# Tuning a nanobody against an Ssb-like OB fold

The starting design is a nanobody (VHH) that lays its acidic CDR3 across the target's strands and loops, with support from CDR1, CDR2 and the framework. The target is a single-stranded DNA binding protein with an Ssb-like OB fold, from TACK group archaea. Every structure and binding outcome here comes from prediction, with nothing measured.

Target sequence: MKINELKSGMRRIECQGKIIDIGEVRDVMTKFGETSRVATATLEDESGTIKLSLWNETIDNVKVNDTVKIENGYVTSFREEVQLNSGRYGKLTVIE

Starting nanobody: EVQLVESGGGLVQPGRSLTLSCAASGFTISNLLVTWYRQAPGKQRELVAFIYGGTARFADSVKGRFTISRDNAKNSIYLQMNSLRPEDTALYYCAAAPGDGDDDYIENAEWGQGTQVTVSS

Computed backbone of the complex, before any changes:
Amino acid sequence: MKINELKSGMRRIECQGKIIDIGEVRDVMTKFGETSRVATATLEDESGTIKLSLWNETIDNVKVNDTVKIENGYVTSFREEVQLNSGRYGKLTVIE
Amino acid sequence: EVQLVESGGGLVQPGRSLTLSCAASGFTISNLLVTWYRQAPGKQRELVAFIYGGTARFADSVKGRFTISRDNAKNSIYLQMNSLRPEDTALYYCAAAPGDGDDDYIENAEWGQGTQVTVSS
């Protein structure tokens, strides 16, 4: 799917693009009380950009300018800001 | 203005009950994951309970004593705390996150400032 087609509530998303920015790494508590790391990246394709959550070791494996593929992702929103997530059950693979 | 505001805290005797509320303004809470946390002085913050849709989960330390409910008309979440004990004394916070209720990789988007609960014999 192209980034401009992504809307809140969509699940089982397959999307590919280039990482153009990776924000600051933050320590967060998951809903079950364990500590995890998260950073917000910006993913770009020919149709636009979307925020993408990177969790734990994925943060360490992805660099700005990498091309990545997301499989089984889902899209959320808060106050009209949409975000693509691979989550615990999706997959993010660096392909260039 | 986007806010979560907790209320309902106070000083109570052991065995008594309190109801805490978590009210949202500036955004709709009905489709969000809402989690109650607490933190006692000198201790790490711990999860108390969360609710997503019609499903609630509780920490073992409060199971059977606490319940959680959602009132969408008031854009609020309530934590009913029964049979309170001195070890329940803490600052209680709510937080809200957009997310899939099945995922645990969820970052809270809004936090309340907390309401103090003190249980003193």

Numbering is sequential along each chain and follows no antibody scheme. The binder's Leu33, Leu47 and Phe50 meet the target loop carrying Lys31 and Phe32, while its Phe27, Leu32, Pro98, Ala109 and Glu110 gather around target Phe78. In CDR3, Asp100, Asp104 and Glu107 form salt bridges with target Arg11, Arg88 and Arg26, respectively. This design is the current lead going into the first step.

## Step 1: Tyr105 to Ile

Swap in Ile for Tyr105 and the nanobody ends up a far weaker predicted binder. This CDR3 tyrosine rests against target Trp55, Gly87 and Arg88 and hydrogen bonds to Asn56. Isoleucine has neither ring nor hydroxyl, which may be why the variant cannot be placed reliably. Tyr105 stays.

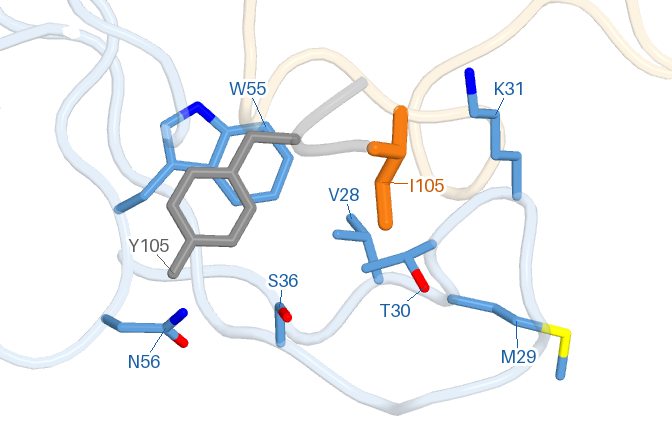
Tyr105 to Ile, laid onto the earlier design's pose, with the old side chain gray, the new one orange and target residues, including Trp55 and Asn56, blue. Dashes in these pictures mark polar contacts in a single prediction; the discussion ignores those that don't recur across predictions.

## Step 2: Phe50 to Ser

On this prediction, Phe50 to Ser would make binding much weaker. The CDR2 ring lies against target Lys31 and Phe32, and a small polar serine probably leaves that surface uncovered. No dependable complex emerges, and the replacement is dropped.

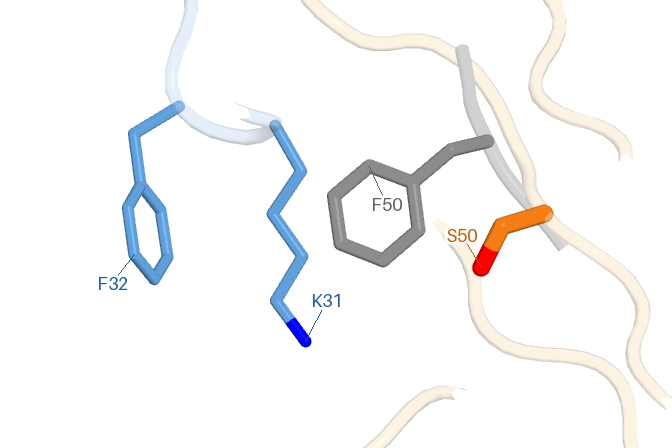
Phe50 to Ser beside target Lys31 and Phe32.

## Step 3: Phe50 to Trp and Ile106 to Val

Judged against the current lead, Phe50 to Trp with Ile106 to Val confers improved predicted binding. Tryptophan gives up contact with target Phe32 but stays against Lys31 and hydrogen bonds to its backbone, something an indole NH can do and a phenyl ring cannot.

In CDR3, Val106 only grazes the target, as isoleucine does, and Glu107 gains contact with target Val38. The hydrogen bond is a plausible contributor, but the two replacements cannot be separated. Both carry forward.

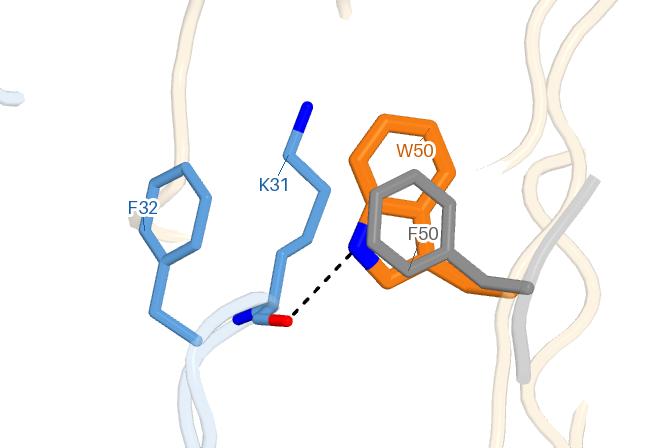
Phe50 to Trp beside target Lys31 and Phe32.

## Step 4: Val106 to Leu

The Val106 to Leu variant's predicted affinity sinks far below the current lead's. Valine merely brushes target Val28, Met29 and Trp55, so its contacts do not explain why leucine leaves the binding mode unresolved. Perhaps a beta-branched residue, Val or Ile, helps shape CDR3. Val106 stays.

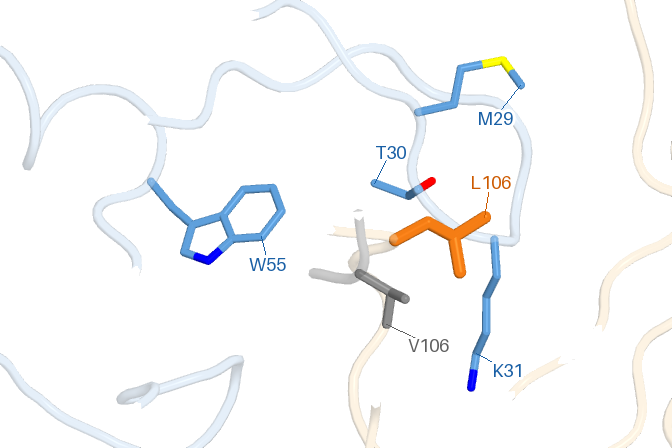
Val106 to Leu near target Met29, Thr30, Lys31 and Trp55.

## Step 5: Gly99 to Tyr

Swap in Tyr for Gly99 and the nanobody is predicted to bind far more strongly. Glycine hardly reaches target Thr76, whereas tyrosine extends from CDR3 to hydrogen bond with target Lys31.

The binder also regroups around that lysine. Asp104 trades packing for a salt bridge, the backbone of Asp102 takes over from that of Gly101 as a hydrogen bond partner, and Leu33 loses contact. Framework Arg45 now meets target Met29. The gain may reflect a better polar setting for the lysine's charge. Tyr99 carries forward.

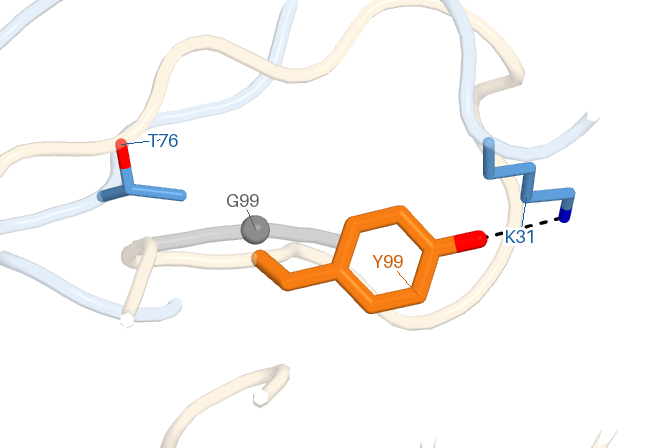
Gly99 to Tyr with target Lys31 and Thr76.

## Step 6: Asp103 to Thr and Glu107 to Leu

On this prediction, Asp103 to Thr with Glu107 to Leu would weaken binding greatly. Asp103 hydrogen bonds to target Tyr74 and the backbone of Arg88, while its own backbone engages Lys31. Glu107 pairs with target Arg26 and lies against Val38 and Trp55.

Removing both acids probably undermines this polar network, but the variant has no trustworthy pose, and neither replacement can be singled out. Both are dropped.

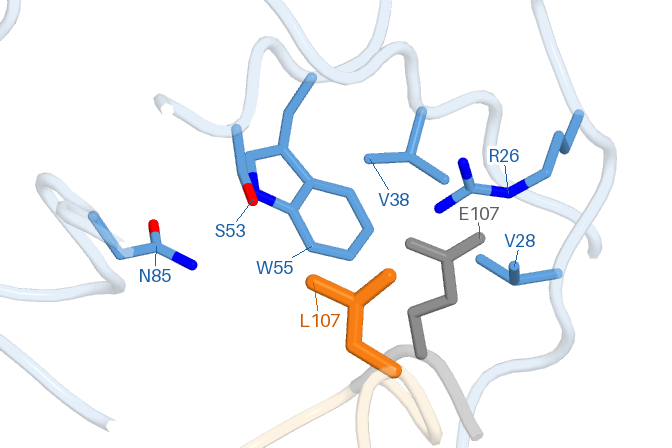
Glu107 to Leu among target residues including Arg26, Val38 and Trp55.

## Step 7: Leu32 to Phe

Judged against the current lead, Leu32 to Phe in the binder's CDR1 confers essentially no change in predicted binding. Either side chain sits against target Phe78, suggesting that leucine already supplies enough hydrophobic surface. Binder Val2 also reaches that ring and Glu110 gains a salt bridge to target Arg79, without evident benefit. Leu32 stays.

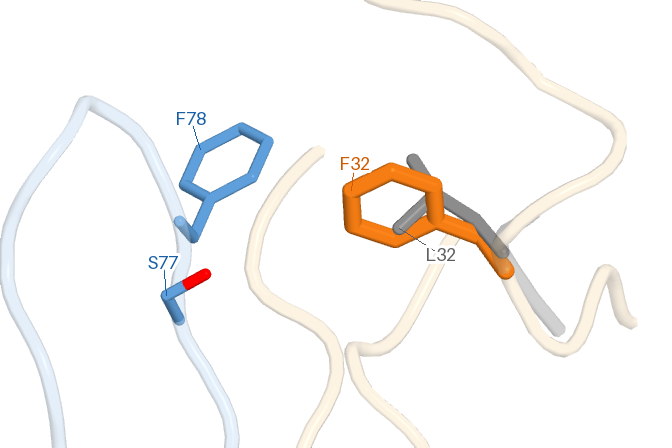
Binder Leu32 to Phe beside target Ser77 and Phe78.

## Step 8: Asp104 to Tyr

The Asp104 to Tyr variant's computed affinity falls far below the current lead's. The aspartate forms salt bridges with target Lys31 and Arg88, hydrogen bonds to Tyr89 and touches Phe32. A bulky neutral ring seems poorly suited to a spot between positive charges, and the variant finds no convincing placement. Asp104 stays.

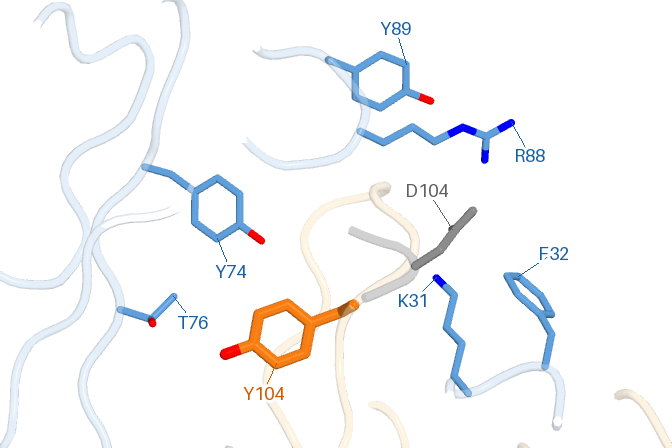
Asp104 to Tyr among target residues including Lys31, Tyr74, Arg88 and Tyr89.

## Step 9: Asp104 to Tyr and Glu107 to Pro

Swap in Tyr for Asp104 and Pro for Glu107, and the modelled binder ends up much weaker. Neither new residue can form the old salt bridges to target Lys31, Arg88 and Arg26, and the pose is uncertain. Tyr104 is already damaging alone, so this says little about proline. Neither is kept.

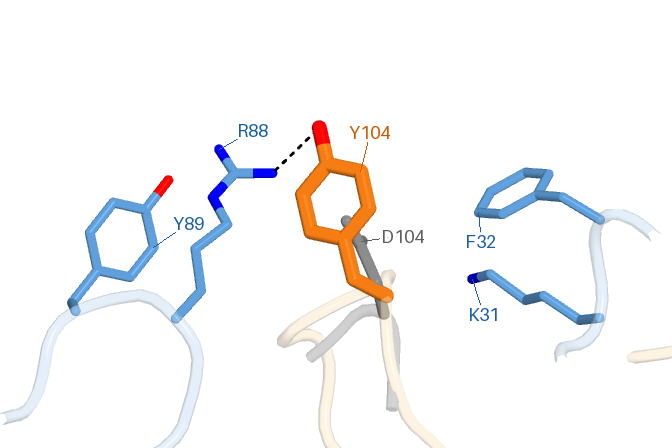
Asp104 to Tyr with target Lys31, Phe32, Arg88 and Tyr89.

## Step 10: Asp100 to Ala

On this prediction, Asp100 to Ala would make binding far weaker. Both residues lean on target Tyr74, so the visible differences lie elsewhere. Binder Asp102 loses its salt bridge to target Arg11, its backbone hydrogen bond to Lys31 passes back to Gly101, and binder Arg45 leaves target Met29. Asp100 may help organize the loop, and it stays.

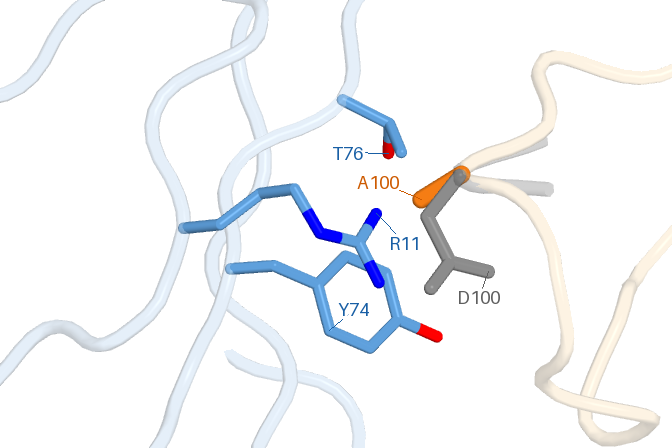
Asp100 to Ala near target Arg11, Tyr74 and Thr76.

## Step 11: Tyr105 to Ile

Judged against the current lead, Tyr105 to Ile sharply diminishes predicted binding. The tyrosine now touches target Thr30 alongside its earlier partners, and isoleucine again yields no reliable complex. The replacements gained since step 1 apparently cannot compensate, so Tyr105 stays.

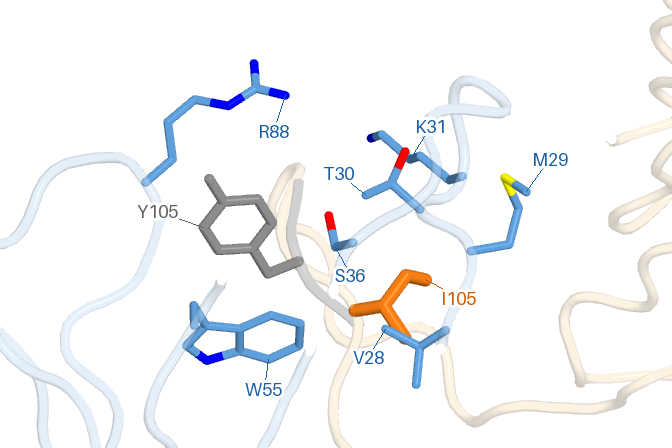
Tyr105 to Ile among target residues including Thr30, Trp55 and Arg88.

## Step 12: Asp100 to Ser

The Asp100 to Ser variant's affinity is expected to drop far below the current lead's. Serine keeps the contact with target Tyr74, and its backbone hydrogen bonds to Arg11. However, binder Asp102 and Asp104 lose their backbone hydrogen bonds to target Lys31, and Arg45 again leaves target Met29.

Added packing by binder Tyr99 and Glu107 does not rescue the variant. Taken with alanine, this suggests that the carboxylate itself matters. Asp100 stays.

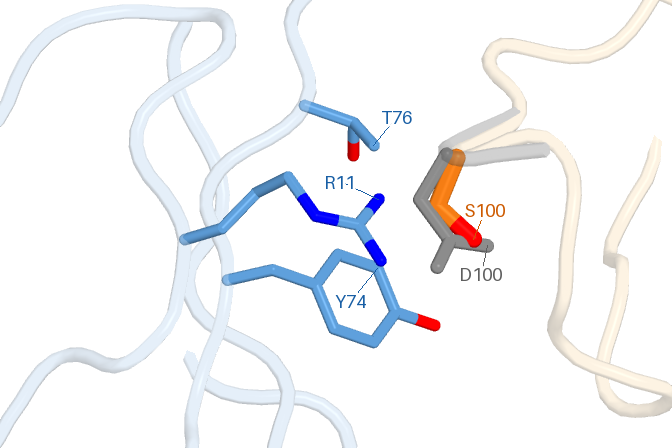
Asp100 to Ser near target Arg11, Tyr74 and Thr76.

## Step 13: Arg57 to Tyr

Swap in Tyr for Arg57 and the nanobody ends up a stronger predicted binder. The CDR2 arginine only skims target Phe32, whereas tyrosine settles against it, and binder Val106 now meets target Lys31. An aromatic partner probably suits that phenylalanine better, and shedding a positive charge near a basic surface may also help. Tyr57 carries forward.

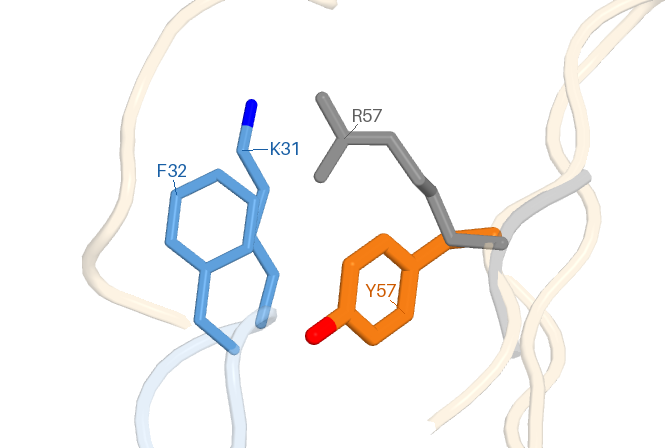
Arg57 to Tyr beside target Lys31 and Phe32.

## Step 14: Trp50 to Phe and Tyr57 to Lys

On this prediction, Trp50 to Phe with Tyr57 to Lys would make binding much weaker. Phe50 still touches target Lys31 but cannot hydrogen bond to its backbone, and Lys57 makes no lasting target contact. Binder Val106 and the backbone of Asp104 also lose their hold on Lys31. The grip on this target loop seems to loosen, though each replacement's share is unknown. Both are dropped.

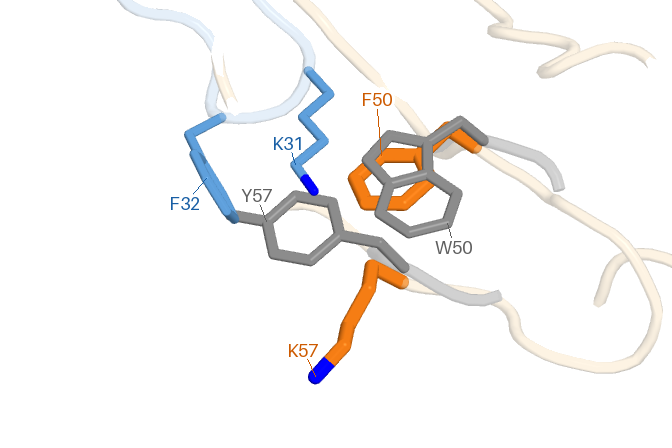
Trp50 to Phe and Tyr57 to Lys beside target Lys31 and Phe32.

## Step 15: Val106 to Leu and Glu107 to Pro

Judged against the current lead, Val106 to Leu with Glu107 to Pro confers greatly diminished computed binding. Leucine contacts target Thr30 as well as Lys31. Proline remains against target Trp55 but loses Val38, and a backbone hydrogen bond replaces the salt bridge to Arg26. Binder Asp102 also loses its pairing with target Arg11.

Lost charge pairing could contribute, but leucine alone is costly in step 4, so proline cannot be assigned the blame. Neither is kept.

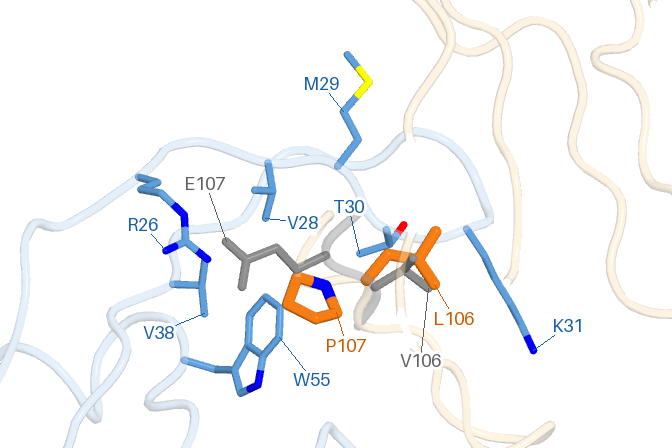
Val106 to Leu and Glu107 to Pro near target residues including Arg26, Thr30, Lys31 and Trp55.

## Step 16: Asp103 to Leu and Asp104 to Val

With Asp103 to Leu and Asp104 to Val, predicted affinity sinks far below the current lead's. The aspartates make polar contacts with target Lys31, Tyr74, Arg88 and Tyr89. Hydrophobic side chains presumably cannot sustain that network, and no credible pose results. Both aspartates stay.

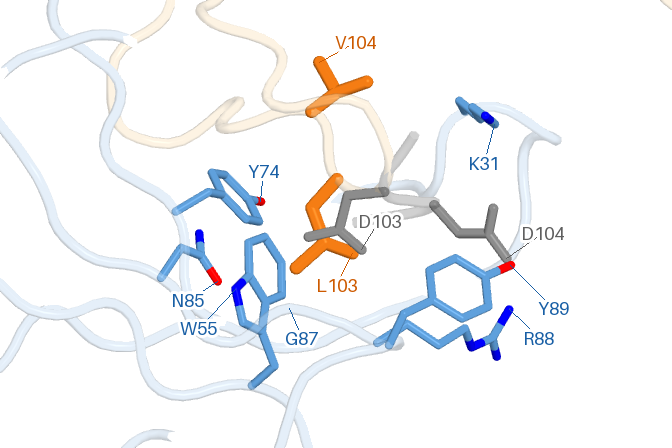
Asp103 to Leu and Asp104 to Val, laid onto the earlier design's pose, near target residues including Lys31, Tyr74, Arg88 and Tyr89.

## The best design and what the target wants

The best design comes from step 13 and carries Phe50 to Trp, Arg57 to Tyr, Gly99 to Tyr and Ile106 to Val. It is predicted to bind far better than the start.

Final sequence: EVQLVESGGGLVQPGRSLTLSCAASGFTISNLLVTWYRQAPGKQRELVAWIYGGTAYFADSVKGRFTISRDNAKNSIYLQMNSLRPEDTALYYCAAAPYDGDDDYVENAEWGQGTQVTVSS

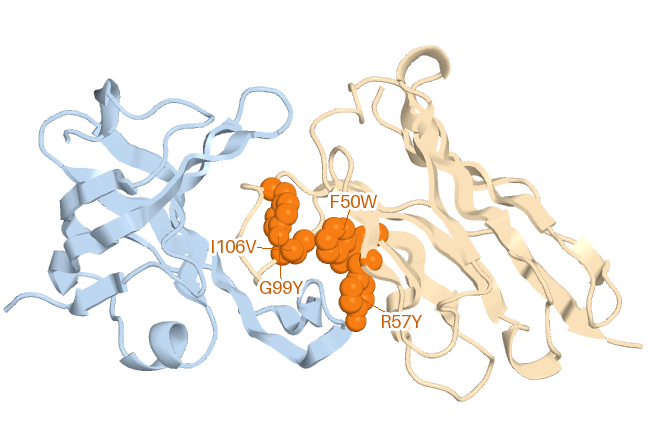
The final complex, with the target pale blue, the binder pale orange and side chains that differ from the start as orange spheres.

The predictions favor surrounding the target's Lys31 and Phe32 with aromatics: Trp50 to bond with the lysine's backbone, Tyr99 to hydrogen bond with the lysine too, and Tyr57 to cover the phenylalanine. They also favor binder Tyr105 against target Trp55 and Asn56, and an acidic CDR3 that keeps Asp100, Asp103, Asp104 and Glu107 facing this basic surface. Among those acids the case is clearest for Asp100 and Asp104, each tested alone.

Beside target Phe78, either Leu or Phe serves at binder position 32. The replacements to avoid, on these predictions, are those that neutralize the CDR3 acids, remove the ring at position 50 or 105, or put leucine in place of a beta-branched residue at 106.